# A minibinder against a DUF4241 domain-containing protein

The target is a DUF4241 domain-containing protein, or possibly one domain of it: MTGESWVGWYRDRAGTEALTLSTDGRRLHVRIRGHELTGETFTGLFPDPEVPPDDGTFTLTPAGALCGCVLEWDIPMPVYDDGTVHRAALRCLLSLGRPAPGAPDGDPERLHLGLALHFDGALFTSGHAENDFAGALAEIQRQLPEGSYLKSCLSCAFSDYYPAGSGALFGGLACFRDAKDAYREAGDTDAVLAVWDRNSGSVQETHRCPDFERRPAEGPGTGHRGPFPPPRVELLPVQGDFKPPQASTA

The starting minibinder is: PSLEAIEELILKTIEYVKTRDEKVAQEIKDIIKENGMTARQIYRGFKSLGHKYPGQVKDLIIQVYKLMR

Predicted starting complex, target first:
């Protein structure tokens, strides 16, 4: 499994530090102020419990996750355009606010995400409306020239979101690369759920792998490819209420 | 929903997976209803406590989804 490293900056009330992130497409390892923090998403980065930081080193939520800070880094982002794959850079700016007193740690009240893609001499931004990678990348995708697309797991034919995972910040995709035929043939929610246990694990929206195939705009025999409508580069962000689809194939 | 309510839901879902008891399934539904939990809140809440329940959280999310269908 090929990993990658991202460099950038971390800032909180105590100051600005160099930020180093590494990932295998599923887990994040973030090094700040001599401490390793790990998790599967940026709102769930926890210090090593065997090496707890001193009080004041970080602002942490009641559950112990990193908050009260701003992260800024770049992700390499391949863009397919006119038969060629171009190397572009995705600038990420993430503000992790403190939860309001008494609020749950998973509440995104003070979360802000901004993405900017540097491609073909232009800058494509996510704007101010989206606070998750799925929606922010979809907004960037809509601004790209017709026929161009972001070549990452978000646009892959074999990724699908965990329930409401598209409304989470980062890393809510399941990958079906080891069960492509079964996943491709699953034509409705019940069929996808029947093969769910064959997924190869979670992947990040920005992850790239050699088994990528572009998600078709329309598929034979289906309008959906998972328990929830998967994010497509042409789809608007989904507002996340817990109302799973009624089983139409009961 | 509070962190306590999310953890209660996790523990009940673990109990349901182990027992398949319909009374536990109803308790899960009641916790969700009484706390007004959305699917997004459940996803985010479960993942925020993933370090306490290593390797379990994703399966539990799927189990709750299946119950609420």
């Amino acid at each position: 499994m090929t990993g990658e490293s991202w460099v950038g900056w971390y800032r909180d009330r105590a100051g600005t530090e160099a930020l180093t992130l590494s990932t295998d497409g599923r887990r994040l390892h973030v090094r700040i102020r001599g401490h390793e923090l790990t998790g599967e998403t940026f709102t769930g980065l926890f210090p090593d419990p065997e090496v707890p930081p001193d009080d004041g080193t970080f602002t942490l939520t009641p559950a112990g996750a990193l908050c009260g800070c701003v992260l800024e880094w770049d992700i390499p982002m391949p863009v397919y355009d006119d038969g060629t794959v171009h190397r572009a850079a995705l600038r990420c700016l993430l503000s992790l606010g403190r939860p309001a007193p008494g609020a749950p740690d998973g509440d995104p009240e003070r979360l802000h995400l901004g993405l900017a893609l540097h491609f073909d001499g232009a800058l494509f931004t996510s704007g101010h409306a989206e606070n998750d990678f799925a929606g922010a990348l979809a907004e960037i995708q809509r601004q790209l020239p017709e026929g161009s697309y972001l070549k990452s797991c978000l646009s892959c034919a074999f990724s699908d979101y965990y329930p409401a995972g598209s409304g989470a910040l980062f890393g809510g995709l399941a990958c079906f690369r080891d069960a492509k035929d079964a996943y491709r043939e699953a034509g409705d929610t019940d069929a996808v759920l029947a093969v769910w246990d064959r997924n190869s694990g979670s992947v990040q929206e920005t992850h790239r792998c050699p088994d990528f195939e572009r998600r078709p705009a329309e598929g034979p025999g289906t309008g959906h490819r998972g328990p929830f409508p998967p994010p497509r580069v042409e789809l608007l962000p989904v507002q996340g209420d817990f109302k799973p689809p009624q089983a139409s194939t009961a | 929903p509070s962190l306590e309510a999310i953890e209660e839901l996790i523990l009940k879902t673990i109990e349901y997976v182990k027992t398949r008891d319909e009374k536990v399934a109803q308790e899960i539904k009641d916790i969700i209803k009484e706390n007004g939990m959305t699917a997004r809140q459940i996803y985010r809440g479960f993942k925020s406590l993933g370090h306490k329940y290593p390797g379990q959280v994703k399966d539990l999310i799927i189990q709750v989804y299946k119950l609420m269908r």

All structures and binding effects here are computed predictions that only experiments could confirm.

## Helix 3 and the target's loops

Binder R44, on helix 3, rests against target P108 and hydrogen-bonds to the backbone of target G167. What does R44K do?

Result: Predicted binding is essentially unchanged, so the starting design remains the current lead. Lysine only grazes those two residues, and binder I42 loses its contact with target F242, apparently at little cost.

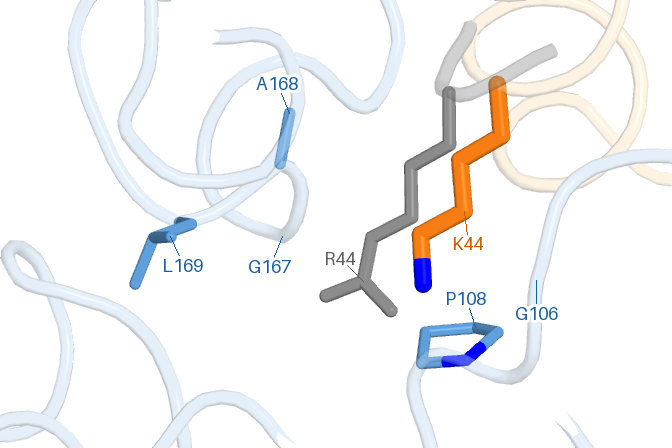
R44K, with the old side chain in gray, the new one in orange, and target residues including P108 and G167 in blue. Throughout, dashed lines are the polar contacts of just the one model drawn; the description keeps to bonds found in a majority of the models.

Near the start of the same helix, binder A39 touches target F242. What happens when A39G removes its methyl group?

Result: The candidate comes out about level in the prediction and is not kept. Glycine just brushes target A164, and binder R44 loses its hydrogen bond to target G167. Neither original contact seems essential.

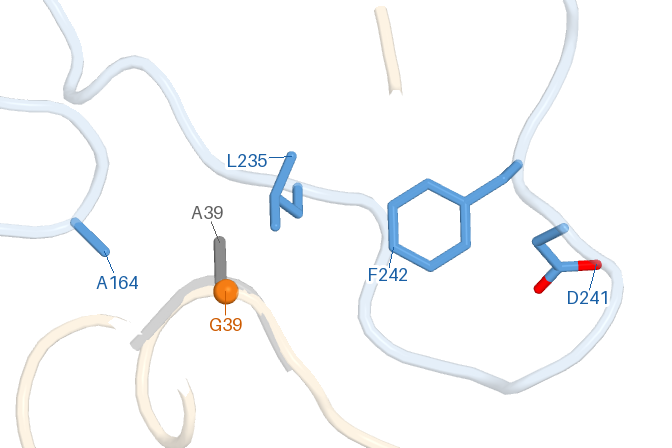
A39G near target A164 and F242.

Farther along helix 3, binder H51 lies against target F46. How does H51R compare?

Result: Predicted affinity hardly moves, and histidine stays. Arginine also lies against F46, which suggests that either flat group can cover this aromatic ring.

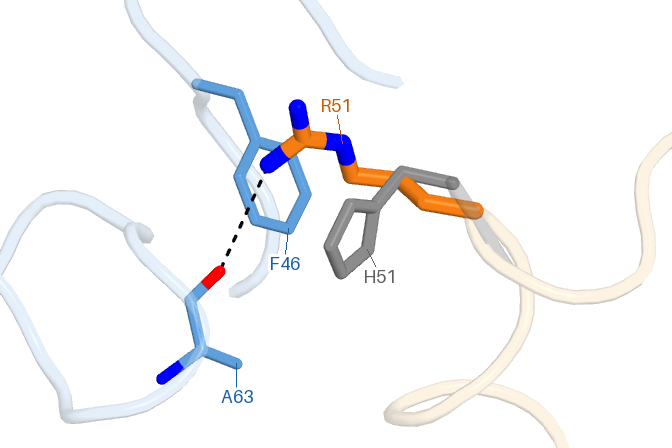
H51R beside target F46 and A63.

What if R44A cuts back the binder side chain that reaches target P108 and G167?

Result: Predicted binding is about the same, and the current lead stands. Alanine makes no lasting contact, and the binder shifts position. Together with R44K, this suggests that position 44 needs neither length nor charge in this design.

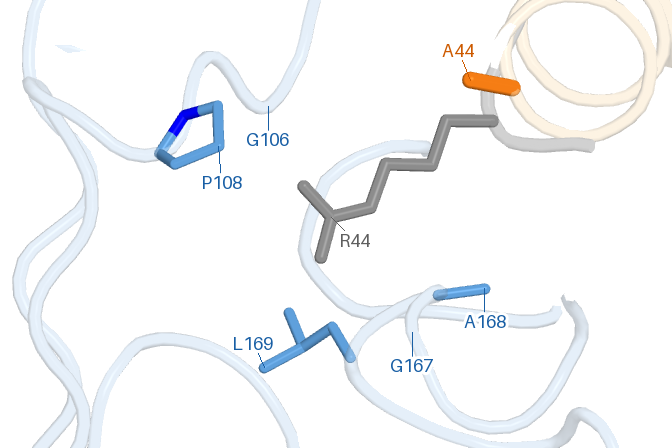
R44A near target P108 and G167.

## The binder's C-terminus

Binder R69, in the terminal loop, forms a salt bridge with target D190. What follows from reversing its charge with R69E?

Result: Predicted affinity decreases sharply, so arginine is retained. The candidate has no reliable placement on the target. A likely reason is that glutamate turns attraction to D190 into repulsion.

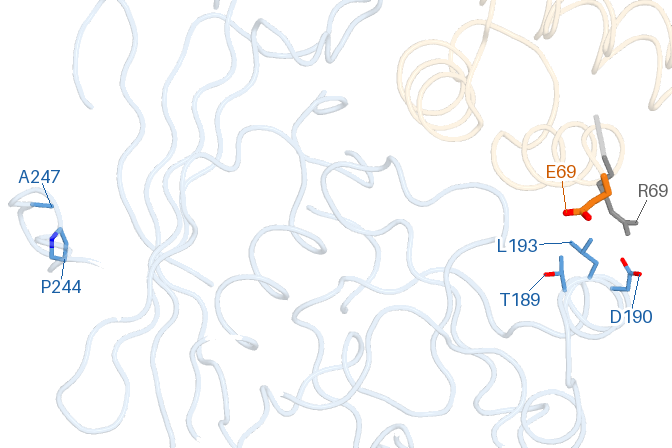
R69E near target T189, D190 and L193.

## The contact face of helix 3

Binder R40 sits against G167 in a target loop. How does an aromatic ring fare there, in R40Y?

Result: This candidate is predicted to bind far more weakly and is set aside. Its position on the target is uncertain, but a rigid ring may fit poorly where flexible arginine can follow the loop's backbone.

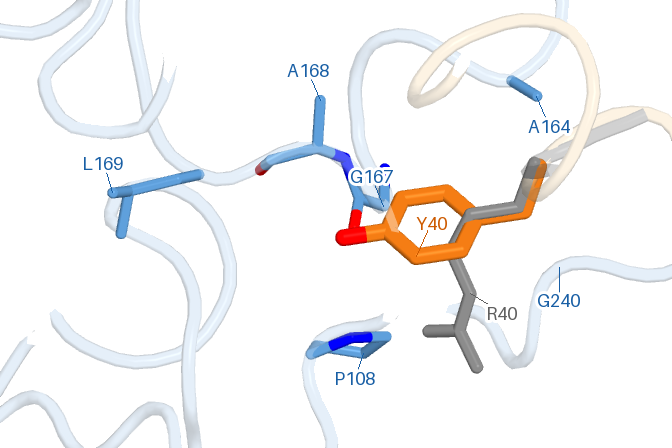
R40Y, overlaid on the earlier design's pose, near target G167 and A168.

One turn along, binder Y43 nestles against target Y162, A164, G165 and A168. What is the effect of Y43D?

Result: Predicted binding is much weaker, and tyrosine stays. No well-defined complex emerges. Aspartate is probably too short to cover this patch, and its charge would be costly to bury there.

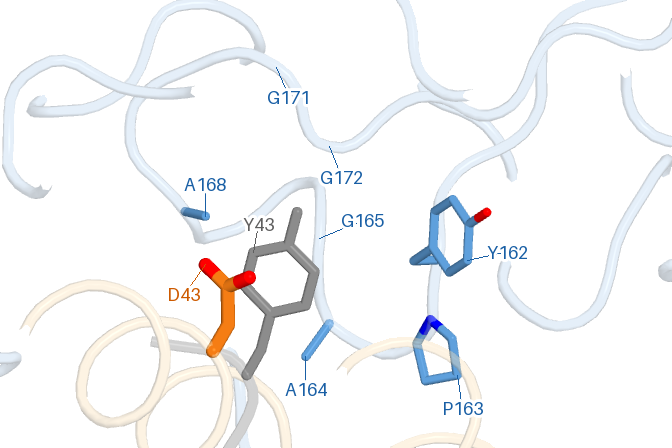
Y43D, placed on the earlier design's pose, with target Y162, A164, G165 and A168.

Binder G50, also on helix 3, has no consistent contact with the target. Does G50E make a difference?

Result: Predicted binding is improved, and this candidate becomes the current lead. The glutamate lies near the similarly charged target E40, so the contacts do not explain the gain. Glutamate favors a helix more than glycine does, which may contribute.

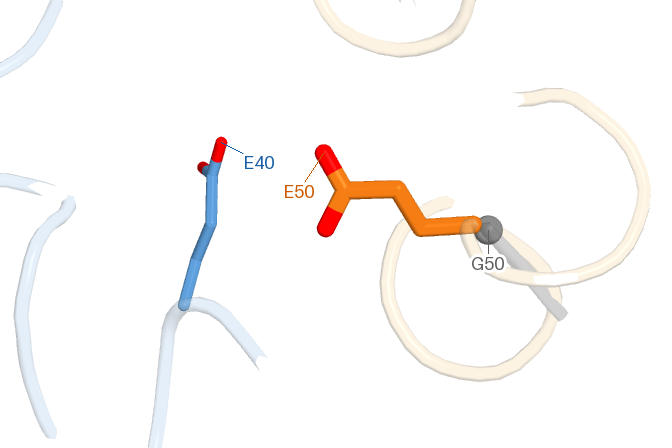
G50E beside target E40.

## The binder's tyrosines near target Y162 and P163

In the current lead, binder Y65 on helix 4 leans on target P163. What does Y65R do?

Result: The candidate falls far behind in the prediction and is dropped. It cannot be placed with confidence. Aromatic rings pair well with proline, and a flexible, charged arginine is probably a poor substitute.

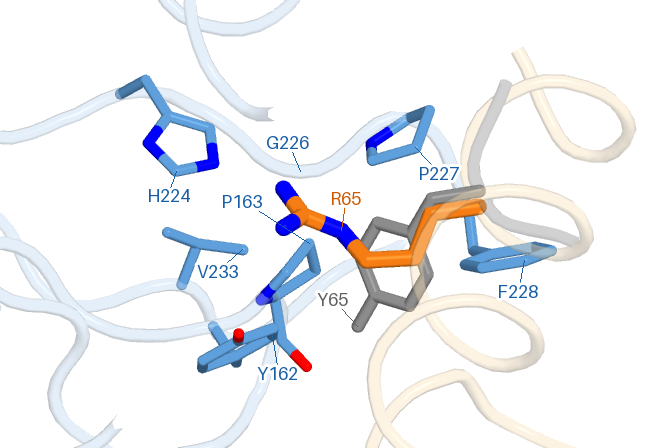
Y65R, overlaid on the earlier design's pose, near target Y162 and P163.

Binder Y43 still covers target Y162, A164, G165 and A168. How does the neutral, polar replacement Y43Q fare?

Result: Predicted binding is reduced, so Y43 remains. Glutamine hydrogen-bonds to the backbone of target A164 and touches target L236. The binder shifts, gaining hydrogen bonds from its G55 backbone to target E40 and from its D59 to target Y162. However, binder R44 leaves target P108, binder Y65 leaves target P163, and binder K47 loses its salt bridge with target E40. Both replacements at position 43 suggest that the ring helps seat the binder.

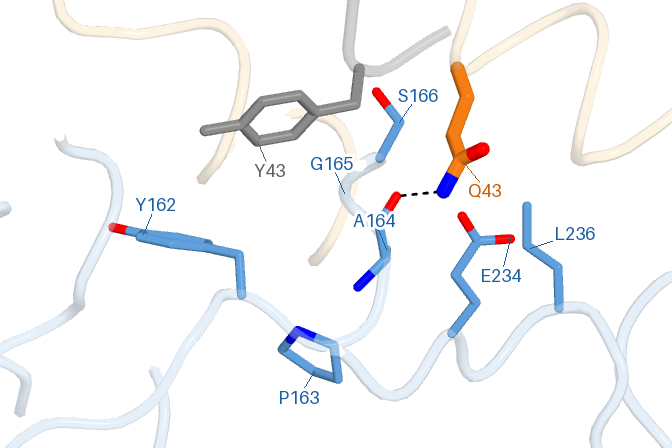
Y43Q among target Y162, A164, G165 and L236.

## Helix 4 and the surface around target Y162

Binder K58 now touches target Y162 and forms a salt bridge with target E40, while lying near the positive target R26. What happens with K58Y?

Result: Predicted affinity increases, and K58Y joins G50E in the current lead. The tyrosine contacts target Y162, G172 and S202 and hydrogen-bonds to the G172 backbone, although binder Y43 loses touch with Y162. Broader packing and relief from repulsion by R26 plausibly outweigh the lost salt bridge.

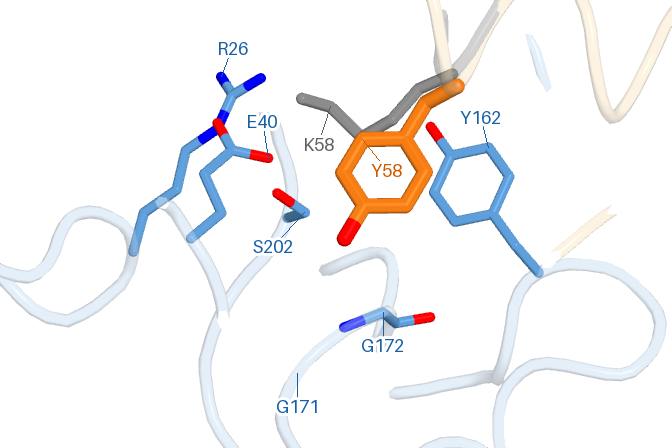
K58Y with target R26, E40, Y162, G172 and S202.

With binder Y58 against target Y162, G172 and S202, what comes of exchanging its ring for a flexible nonpolar chain in Y58M?

Result: Predicted binding is weaker, and tyrosine is kept. Methionine holds only the Y162 contact. Elsewhere, binder K66 gains a salt bridge with target D197, and binder R69 parts from target T189. Since methionine is also uncharged, tyrosine's advantage over it probably comes from the ring and hydroxyl.

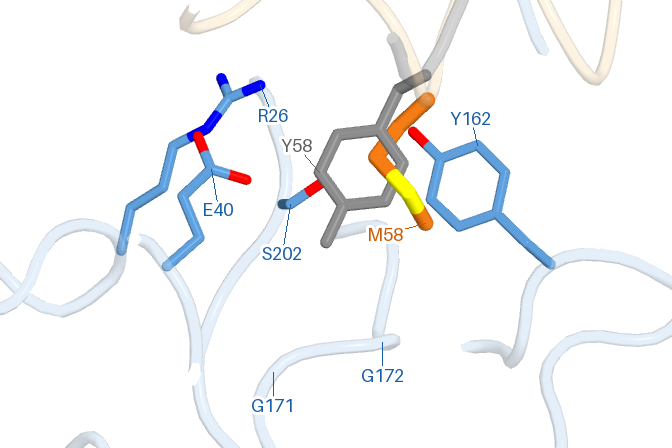
Y58M with target Y162, G172 and S202.

A turn farther on, binder I62 sits among target Y162, P163, L193 and W196. How does this site respond to I62R?

Result: Predicted affinity drops steeply, leaving the current lead in place. No dependable binding arrangement is found. These largely nonpolar neighbors likely offer neither room for arginine nor a partner for its charge.

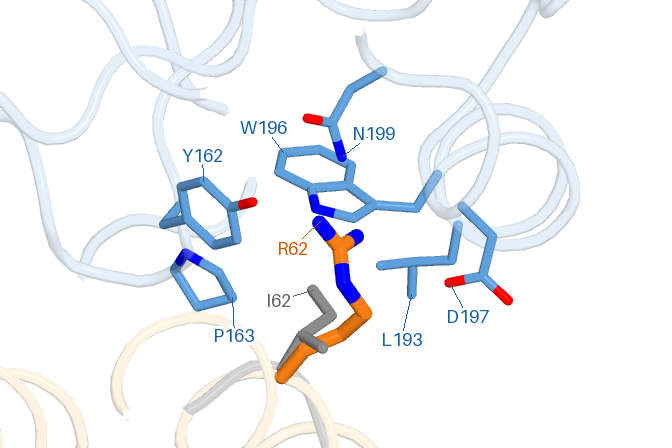
I62R, placed on the earlier design's pose, among target Y162, P163, L193 and W196.

## The loop before helix 3

Binder T38 touches the acidic target D241. What does a positive charge bring, in T38R?

Result: The candidate comes out far behind in the prediction, so threonine stays. Its placement is too uncertain for contacts to explain the loss. Threonine often caps the start of a helix, a role arginine might fill poorly.

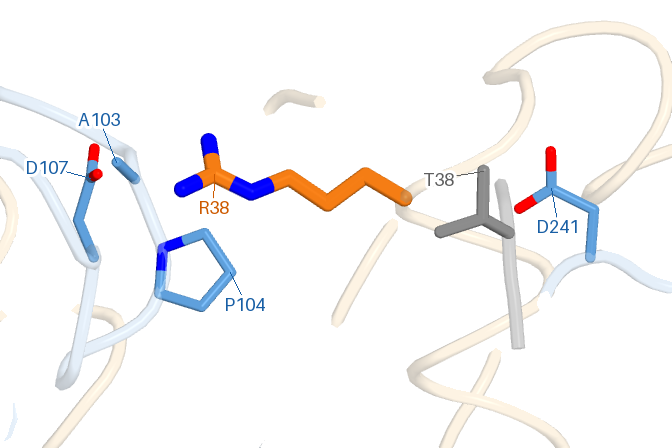
T38R, overlaid on the earlier design's pose, near target D107 and D241.

## The middle of helix 4

Binder I61 makes only glancing contact with target P163. What does the larger side chain of I61Y do?

Result: This candidate is predicted to bind more tightly and becomes the current lead, keeping G50E and K58Y. The tyrosine lies against target Y162 and P163 and hydrogen-bonds to the P163 backbone. As the binder shifts, its Y43 trades target A164 for Y162, and its K47 reaches target T41 and the F170 backbone. Binder A39 and I42 leave target F242. The gain may reflect both the new ring and this reseating.

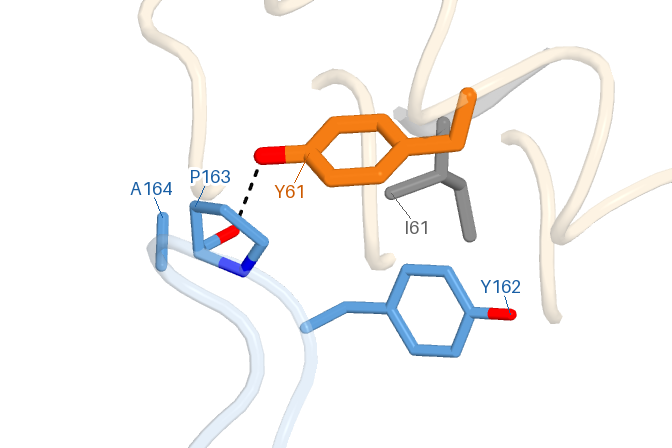
I61Y beside target Y162, P163 and A164.

Next door, binder I62 now contacts target Y162, P163 and W196. What if I62A shortens it?

Result: Predicted binding is greatly reduced, and the replacement is not kept. The complex has no clear geometry. Alanine probably leaves a gap where isoleucine fills the space between the target's rings.

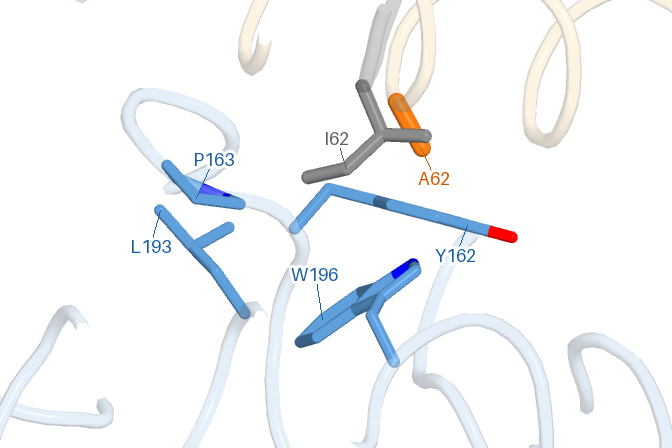
I62A among target Y162, P163, L193 and W196.

And what of I62L, which keeps the size but moves the branch of the side chain facing target Y162, P163 and W196?

Result: Predicted affinity decreases, so isoleucine remains. Leucine touches the same residues, while binder Y58 gains a hydrogen bond to target E40 and loses contact with target S202. Taken with I62R and I62A, this suggests that the site is sensitive to shape as well as nonpolar bulk.

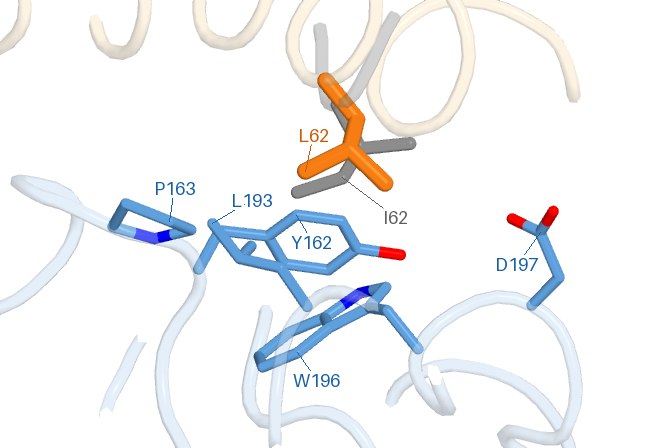
I62L among target Y162, P163, L193 and W196.

## The whole interface

The best design of the series carries G50E, K58Y and I61Y, and its predicted binding is much stronger than that of the start: PSLEAIEELILKTIEYVKTRDEKVAQEIKDIIKENGMTARQIYRGFKSLEHKYPGQVYDLYIQVYKLMR

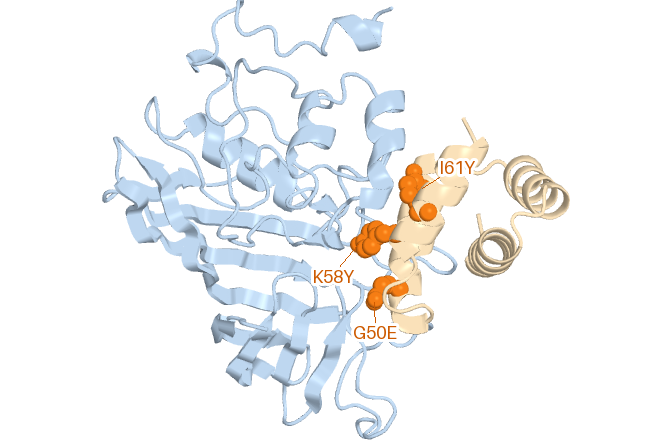
The final complex, with the target in pale blue, the binder in pale orange, and side chains that differ from the start as orange spheres.

The predictions favor a binder that surrounds target Y162 and P163 with aromatic and nonpolar side chains. That means tyrosines at binder positions 43, 58, 61 and 65, and isoleucine at 62, which also reaches target W196.

Around this core, they favor polar partners. Binder R69 pairs with target D190, while binder R40, R44 and K47 hydrogen-bond to the backbone of the target loop from S166 to G171. In the final complex, binder E50 forms a salt bridge with target R27, although it remains near target E40.

Binder positions 39, 44 and 51 tolerate the replacements tried in the starting design. The predictions argue against charged residues at 43, 62 or 65, giving up the ring at 43 or 58, and shrinking or reshaping I62. Outside the core, the replacements to avoid are glutamate at 69, tyrosine at 40 and arginine at 38.